Tuning an antibody Fv against a Pop8-like protein

The target was the ribonucleases P/MRP subunit Pop8-like domain-containing protein from Entelegynae: MSEVYYTDNYYMDIRLDFGEQYGQTEIPMDVKKFKYAVFLALKTLHGDMGCSIPVDIFKYREKDRRAIIRIPSKQVTKVWSALTLFSLYDDLECTFKVYKATPVLSCLNLNSTMYNHKEQDKCMEE

The starting antibody Fv was: VH: QVQLVQSGAEVKKPGASVKVSCKASGYIFTRYDIHWVRQAPGQGLEWMGYIDTDDGDTKYNEKFKGKATMTSDTSASTAYMELSSLRSDDTAVYYCARLASATYSSRAYWGQGTTVTVSS VL: DIVMTQSPSTLSASVGDRVTITCKASQSVDKYLAWYQQKPGKAPKLLISDAKYLQSGVPSRFSGSGSGTEFTLTISSLQPDDFATYFCQQYYSDPPTFGQGTKLEIK

Numbering runs sequentially along each chain, not by an antibody scheme. Binder residues are marked VH or VL, and unmarked residues belong to the target. All structures and binding effects here were computed, not measured in a laboratory.

The site had a helical surface carrying Lys33, Tyr36, Leu40, Lys43 and Thr44, plus two acidic loop regions. VH CDR-H3 met the loop containing Tyr89, Asp90 and Asp91, while VL covered Glu26, Pro28 and Asp30. Each round was compared with the parent sequence, meaning the best design up to that point.

Round 1 made VH S105G, which was predicted to strengthen binding. This CDR-H3 serine had hydrogen bonded to Asp90, whereas glycine only grazed Lys33, Tyr89 and Asp90. Nearby VH Thr103 gained packing against Tyr36, so a more flexible loop may have repaid the lost bond. The change was kept.

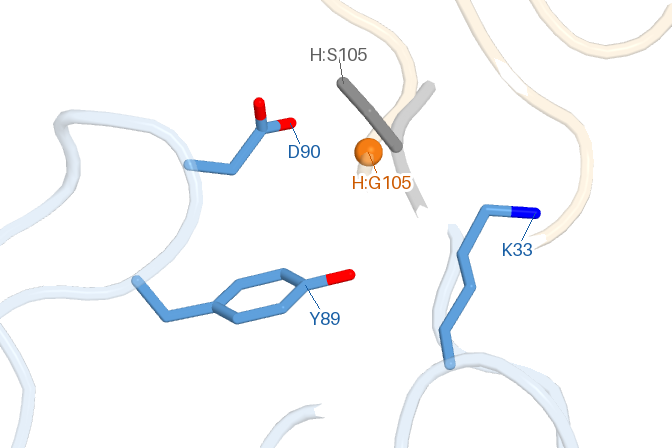
VH S105G beside Lys33, Tyr89 and Asp90, with the old side chain gray, the new one orange and target residues blue. Only one of the repeated predictions is pictured each time, with dashes for its possible hydrogen bonds; some don't hold up in repeat predictions, and the text doesn't count them.

Under VH R31L, VH D54K and VL K31N in round 2, predicted affinity fell sharply. VH Arg31 had packed against Leu40 and hydrogen bonded to Thr44 and the Leu88 backbone. VH Asp54 had formed a salt bridge with Lys43, and VL Lys31 another with Asp30. The variant could not be placed reliably, plausibly because several polar anchors went at once, and it was dropped.

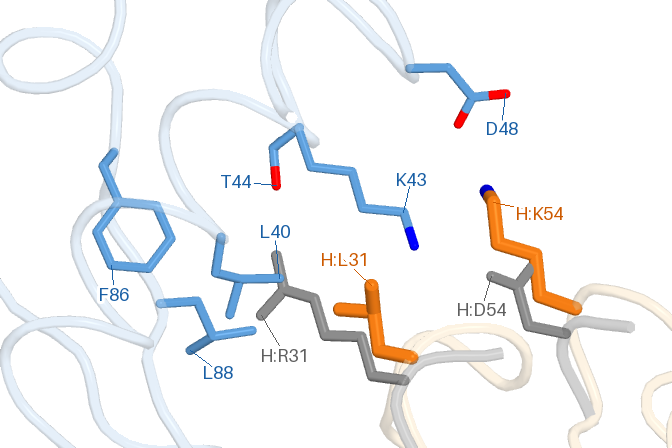
VH R31L and D54K with target Leu40, Lys43, Thr44 and Leu88.

Round 3 combined VH Y27F, VH R98H and VL S49R, and the predicted direction was steeply downward. VH Tyr27 and VL Ser49 had been marginal contacts, but VH Arg98 in CDR-H3 had formed salt bridges with Asp90 and Asp91. A shorter, mostly neutral histidine would struggle to replace it. That made it the likeliest culprit, though it was never tested alone and no dependable structure emerged.

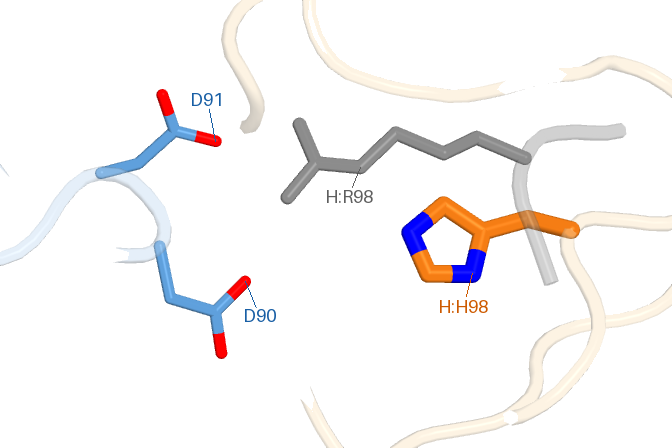
VH R98H with target Asp90 and Asp91.

What VH D54K, D55S and S106I did to predicted binding in round 4 was essentially nothing. VH Ile106 kept the backbone hydrogen bond to Asp90 and added packing against Pro28 and Lys33. In CDR-H2, VH Lys54 lost the Lys43 salt bridge, and VH position 55 made no steady contact either way. Gains and losses may have cancelled, and the parent sequence stayed.

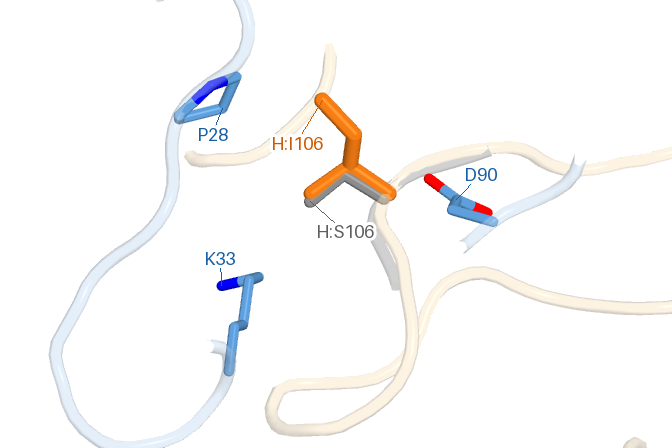
VH S106I with target Pro28, Lys33 and Asp90.

Bearing VH Y109R in round 5, the binder was predicted to bind far less strongly. This CDR-H3 tyrosine only brushed Asp91 in the parent sequence, and the arginine variant had no trustworthy placement. The contacts did not explain so large a loss, but a nearby acid was evidently no guarantee that a positive charge would help.

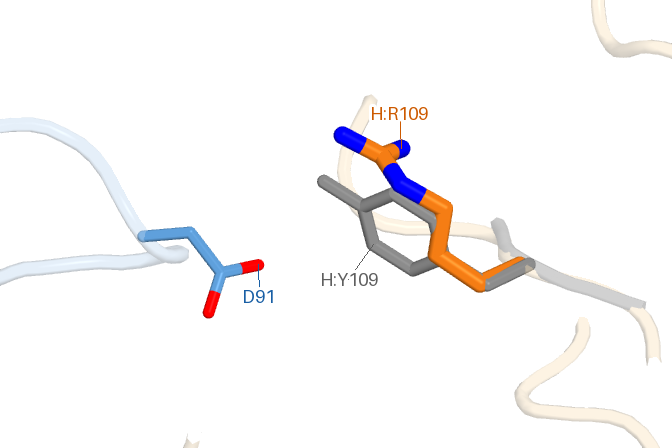
VH Y109R laid onto the parent pose near target Asp91.

Round 6 tried VH R31L alone, which greatly weakened predicted binding and left the complex uncertain. Leucine could in principle pack against Leu40, but its side chain could not supply the CDR-H1 arginine's hydrogen bonds to Thr44 and Leu88. This change was enough to produce a loss like that of round 2.

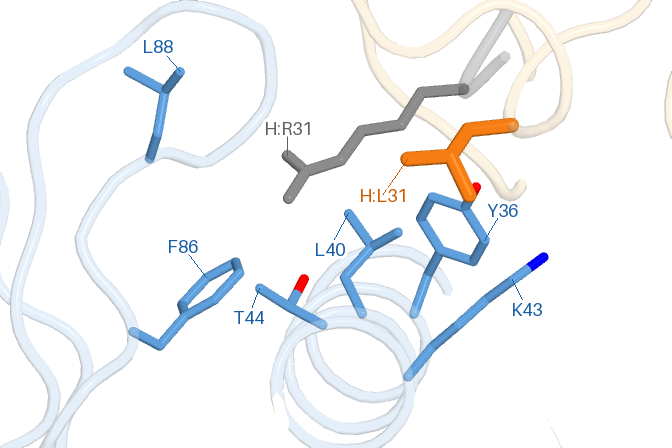
VH R31L with target Tyr36, Leu40, Thr44 and Leu88.

Under VH G26A, VH R31K and VL Y53F in round 7, modelled affinity dropped a long way. VH Lys31 kept the Leu40 and Thr44 contacts but lost the bond to the Leu88 backbone. VH Ala26 still skimmed Asp91, and VL Phe53 still packed against Glu26 and Pro28. This suggested that arginine's branched hydrogen bonding mattered beyond its charge, although the other changes could have contributed.

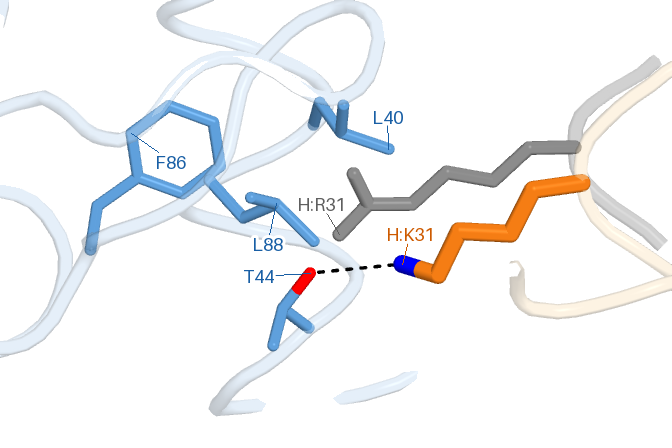
VH R31K with target Leu40, Thr44, Phe86 and Leu88.

Round 8 brought VH Y32D, VH S101E and VL Y53L, and the prediction pointed sharply down. VH Tyr32 had lain at the edge of Asp90 and Asp91, VH Ser101 near Lys33, and VL Tyr53 against Glu26 and Pro28. No reliable arrangement was found for the variant. Repulsion from the acidic loop and loss of aromatic packing were both plausible causes.

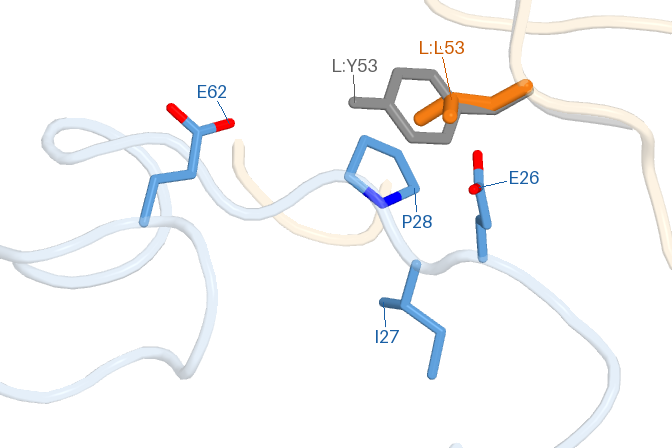
VL Y53L laid onto the parent pose near target Glu26, Ile27, Pro28 and Glu62.

What VL L54H did in round 9 was leave predicted binding about level. The CDR-L2 leucine had hardly reached Thr25, whereas histidine hydrogen bonded to Glu26 through both backbone and side chain. However, VL Asp50 now sat close to the like-charged Asp30, possibly offsetting the gain. The change was not kept.

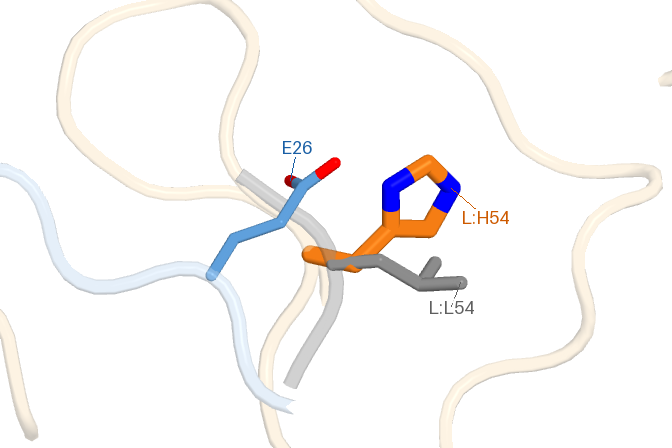
VL L54H with target Glu26.

Bearing VH D54P in round 10, the binder had roughly unchanged predicted strength. Proline gave up the Lys43 salt bridge, and VH Arg107 lost its contacts with Leu92 and the Asp90 backbone. As in round 4, the Lys43 bridge appeared dispensable. The parent sequence was retained.

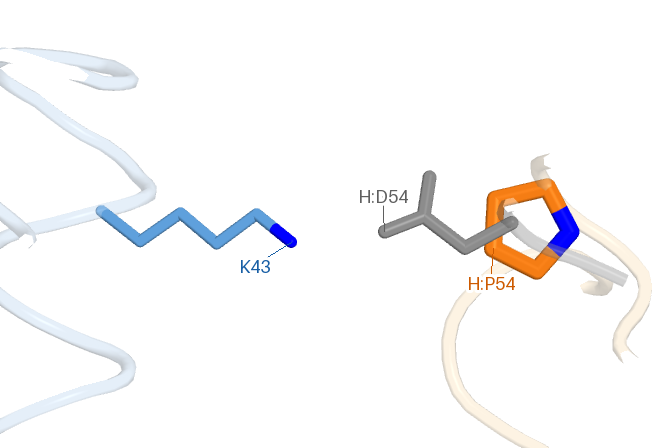
VH D54P with target Lys43.

Round 11 introduced VH A102V, T103P and G105S, which together greatly weakened predicted binding. VH Ala102 had bonded to Lys33 through its backbone, and VH Thr103 had packed against Tyr36. The variant's contacts could not be established. Since the starting design had accommodated VH Ser105, suspicion fell on valine and proline crowding or stiffening CDR-H3.

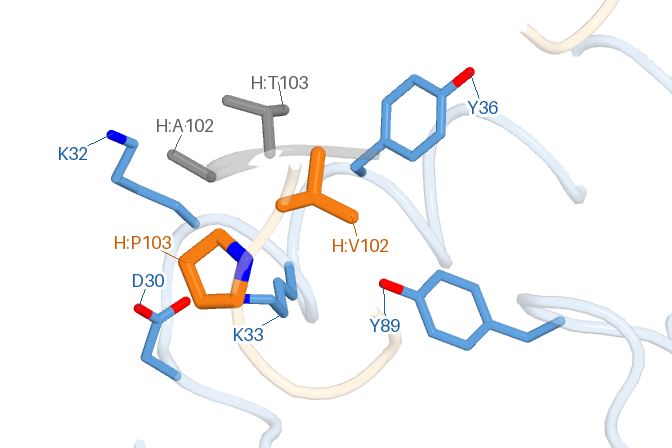
VH T103P and A102V laid onto the parent pose near target Lys32, Lys33, Tyr36 and Tyr89.

Under VL Y53R in round 12, computed affinity fell steeply. The CDR-L2 tyrosine had rested against Glu26 and Pro28, and with arginine no convincing complex emerged. Despite the surrounding acids, this spot seemed to suit a flat ring better than a flexible positive side chain.

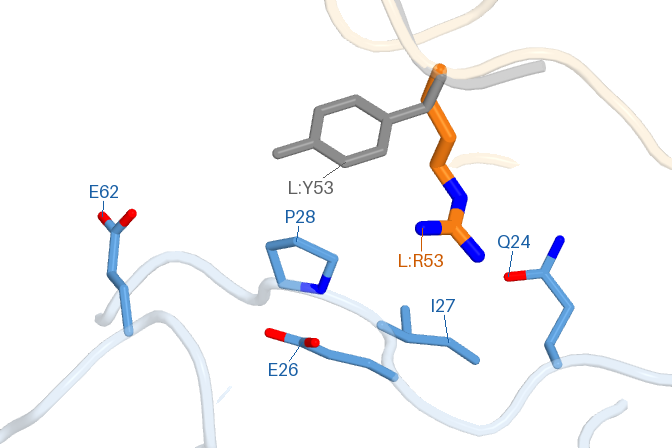
VL Y53R with target Glu26, Pro28 and Glu62.

Round 13 combined VH D54E, VH G105S and VL Y92D, and the predicted direction was upward. VH Glu54 kept the Lys43 salt bridge, and the restored VH Ser105 again hydrogen bonded to Asp90. VL position 92 in CDR-L3 made no steady contact before or after. Glutamate's longer reach may have helped, but no change was isolated, and serine alone had fared worse than glycine in round 1. All three entered the parent sequence.

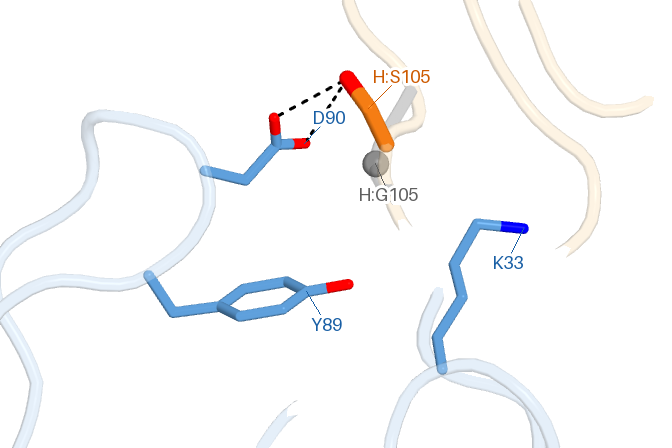
VH G105S with target Lys33, Tyr89 and Asp90.

What VH Y32H, D55N and S101T did to predicted binding in round 14 was improve it. Their own contacts stayed faint: VH His32 grazed Asp90, VH Thr101 grazed Lys33, and VH Asn55 had no steady partner. VH Tyr104, however, gained packing against Leu40 and Tyr89 and a hydrogen bond to the Asp90 backbone, while VH Ser106 lost its bond to Asp90. The benefit may have come from reseating CDR-H3, and the set was carried forward.

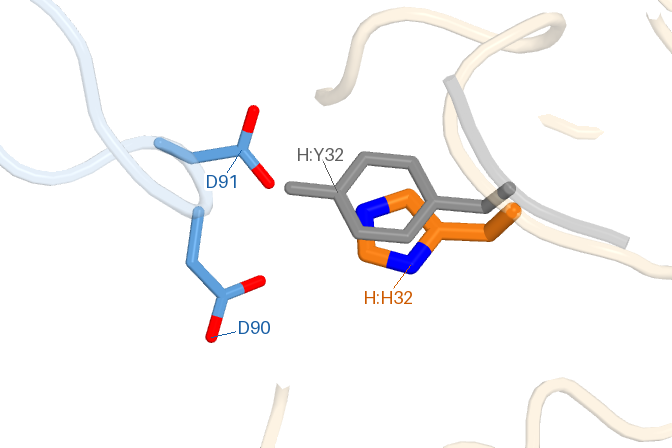
VH Y32H with target Asp90 and Asp91.

Bearing VH E54D, VH T103P and VL K31N in round 15, the binder was expected to bind much less strongly. VH Pro103 made closer contact with Lys32 and Lys33 than threonine had, but the salt bridges from VH position 54 to Lys43 and VL position 31 to Asp30 vanished. VH Arg31 also let go of Leu88, VH Ala102 of Lys33, and VH Tyr104 of Leu40. Lost charge pairing and a distorted loop could both have mattered.

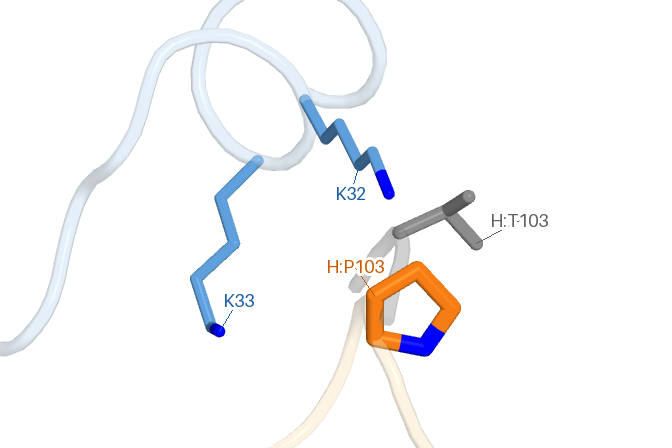
VH T103P with target Lys32 and Lys33.

Round 16 made VH A102G, which left predicted binding about as it was. Glycine lost the backbone hydrogen bond to Lys33. At Asp90, VH Ser106 regained its bond while VH Arg107 lost a hydrogen bond and a salt bridge. The loop appeared to trade contacts without net benefit, so alanine stayed.

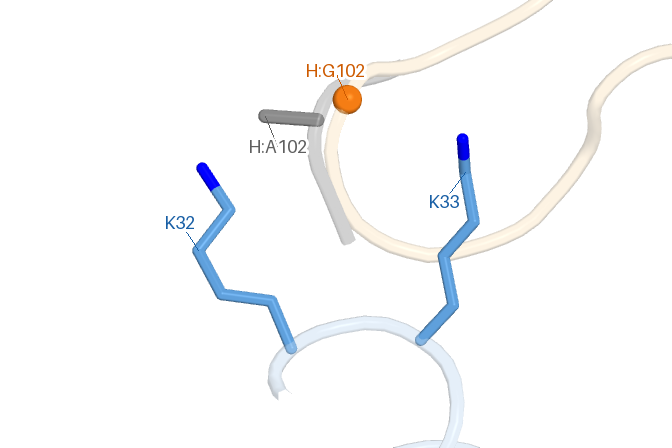
VH A102G with target Lys32 and Lys33.

Under VL P96L in round 17, predicted affinity rose. Neither residue at this CDR-L3 position steadily touched the target. Elsewhere, VH His32 packed against Asp90, VH Ser106 regained its backbone bond there, and VL Asp50 packed against Pro28, while VH Arg107 lost its polar contacts with Asp90. This part of CDR-L3 usually lies against VH, so leucine may have adjusted how the domains presented their loops. The change was kept.

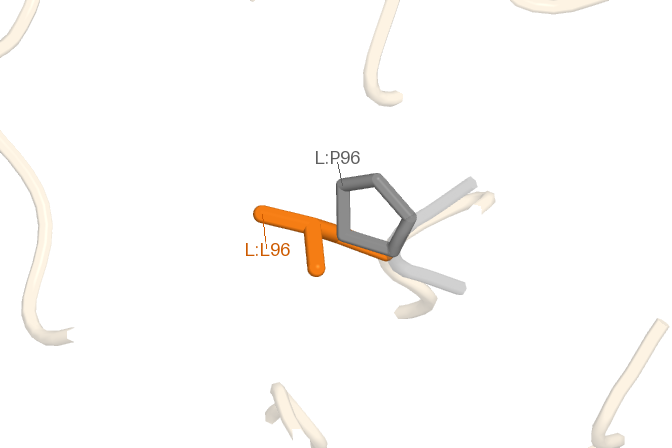
VL P96L, with no target residue close enough to be drawn.

The best design came from round 17 and was predicted to bind far better than the start. It carried VH Y32H, D54E, D55N and S101T with VL Y92D and P96L: VH: QVQLVQSGAEVKKPGASVKVSCKASGYIFTRHDIHWVRQAPGQGLEWMGYIDTENGDTKYNEKFKGKATMTSDTSASTAYMELSSLRSDDTAVYYCARLATATYSSRAYWGQGTTVTVSS VL: DIVMTQSPSTLSASVGDRVTITCKASQSVDKYLAWYQQKPGKAPKLLISDAKYLQSGVPSRFSGSGSGTEFTLTISSLQPDDFATYFCQQYDSDPLTFGQGTKLEIK

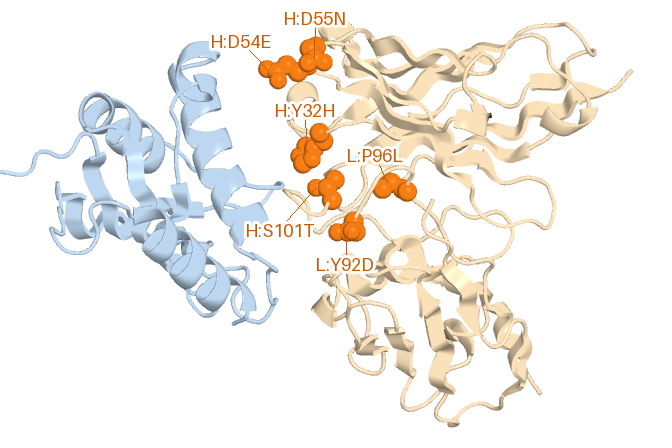
The whole final complex, with the target pale blue, the binder pale orange and side chains that differ from the start as orange spheres.

Overall, the predictions favored arginine at VH 31, reaching Leu40, Thr44 and the Leu88 backbone, and tyrosine at VL 53, lying against Glu26 and Pro28. Single changes supported both, as well as keeping VH Tyr109. The best model also paired VH Arg98 with Asp90 and Asp91, VL Lys31 with Asp30 and Glu62, and VL Asp50 with Lys33, and set the ring of VH Tyr104 among Tyr36, Leu40 and Tyr89, though none of these was tested alone.

VH position 54 was tolerant, VH 105 accepted glycine or serine, and some gains appeared to come indirectly through loop positioning. The predictions argued against stripping the hydrogen bonding from VH 31, or swapping tyrosines for arginine merely because acids were near. Proline at VH 103 also looked best avoided, although it was only tried alongside other changes.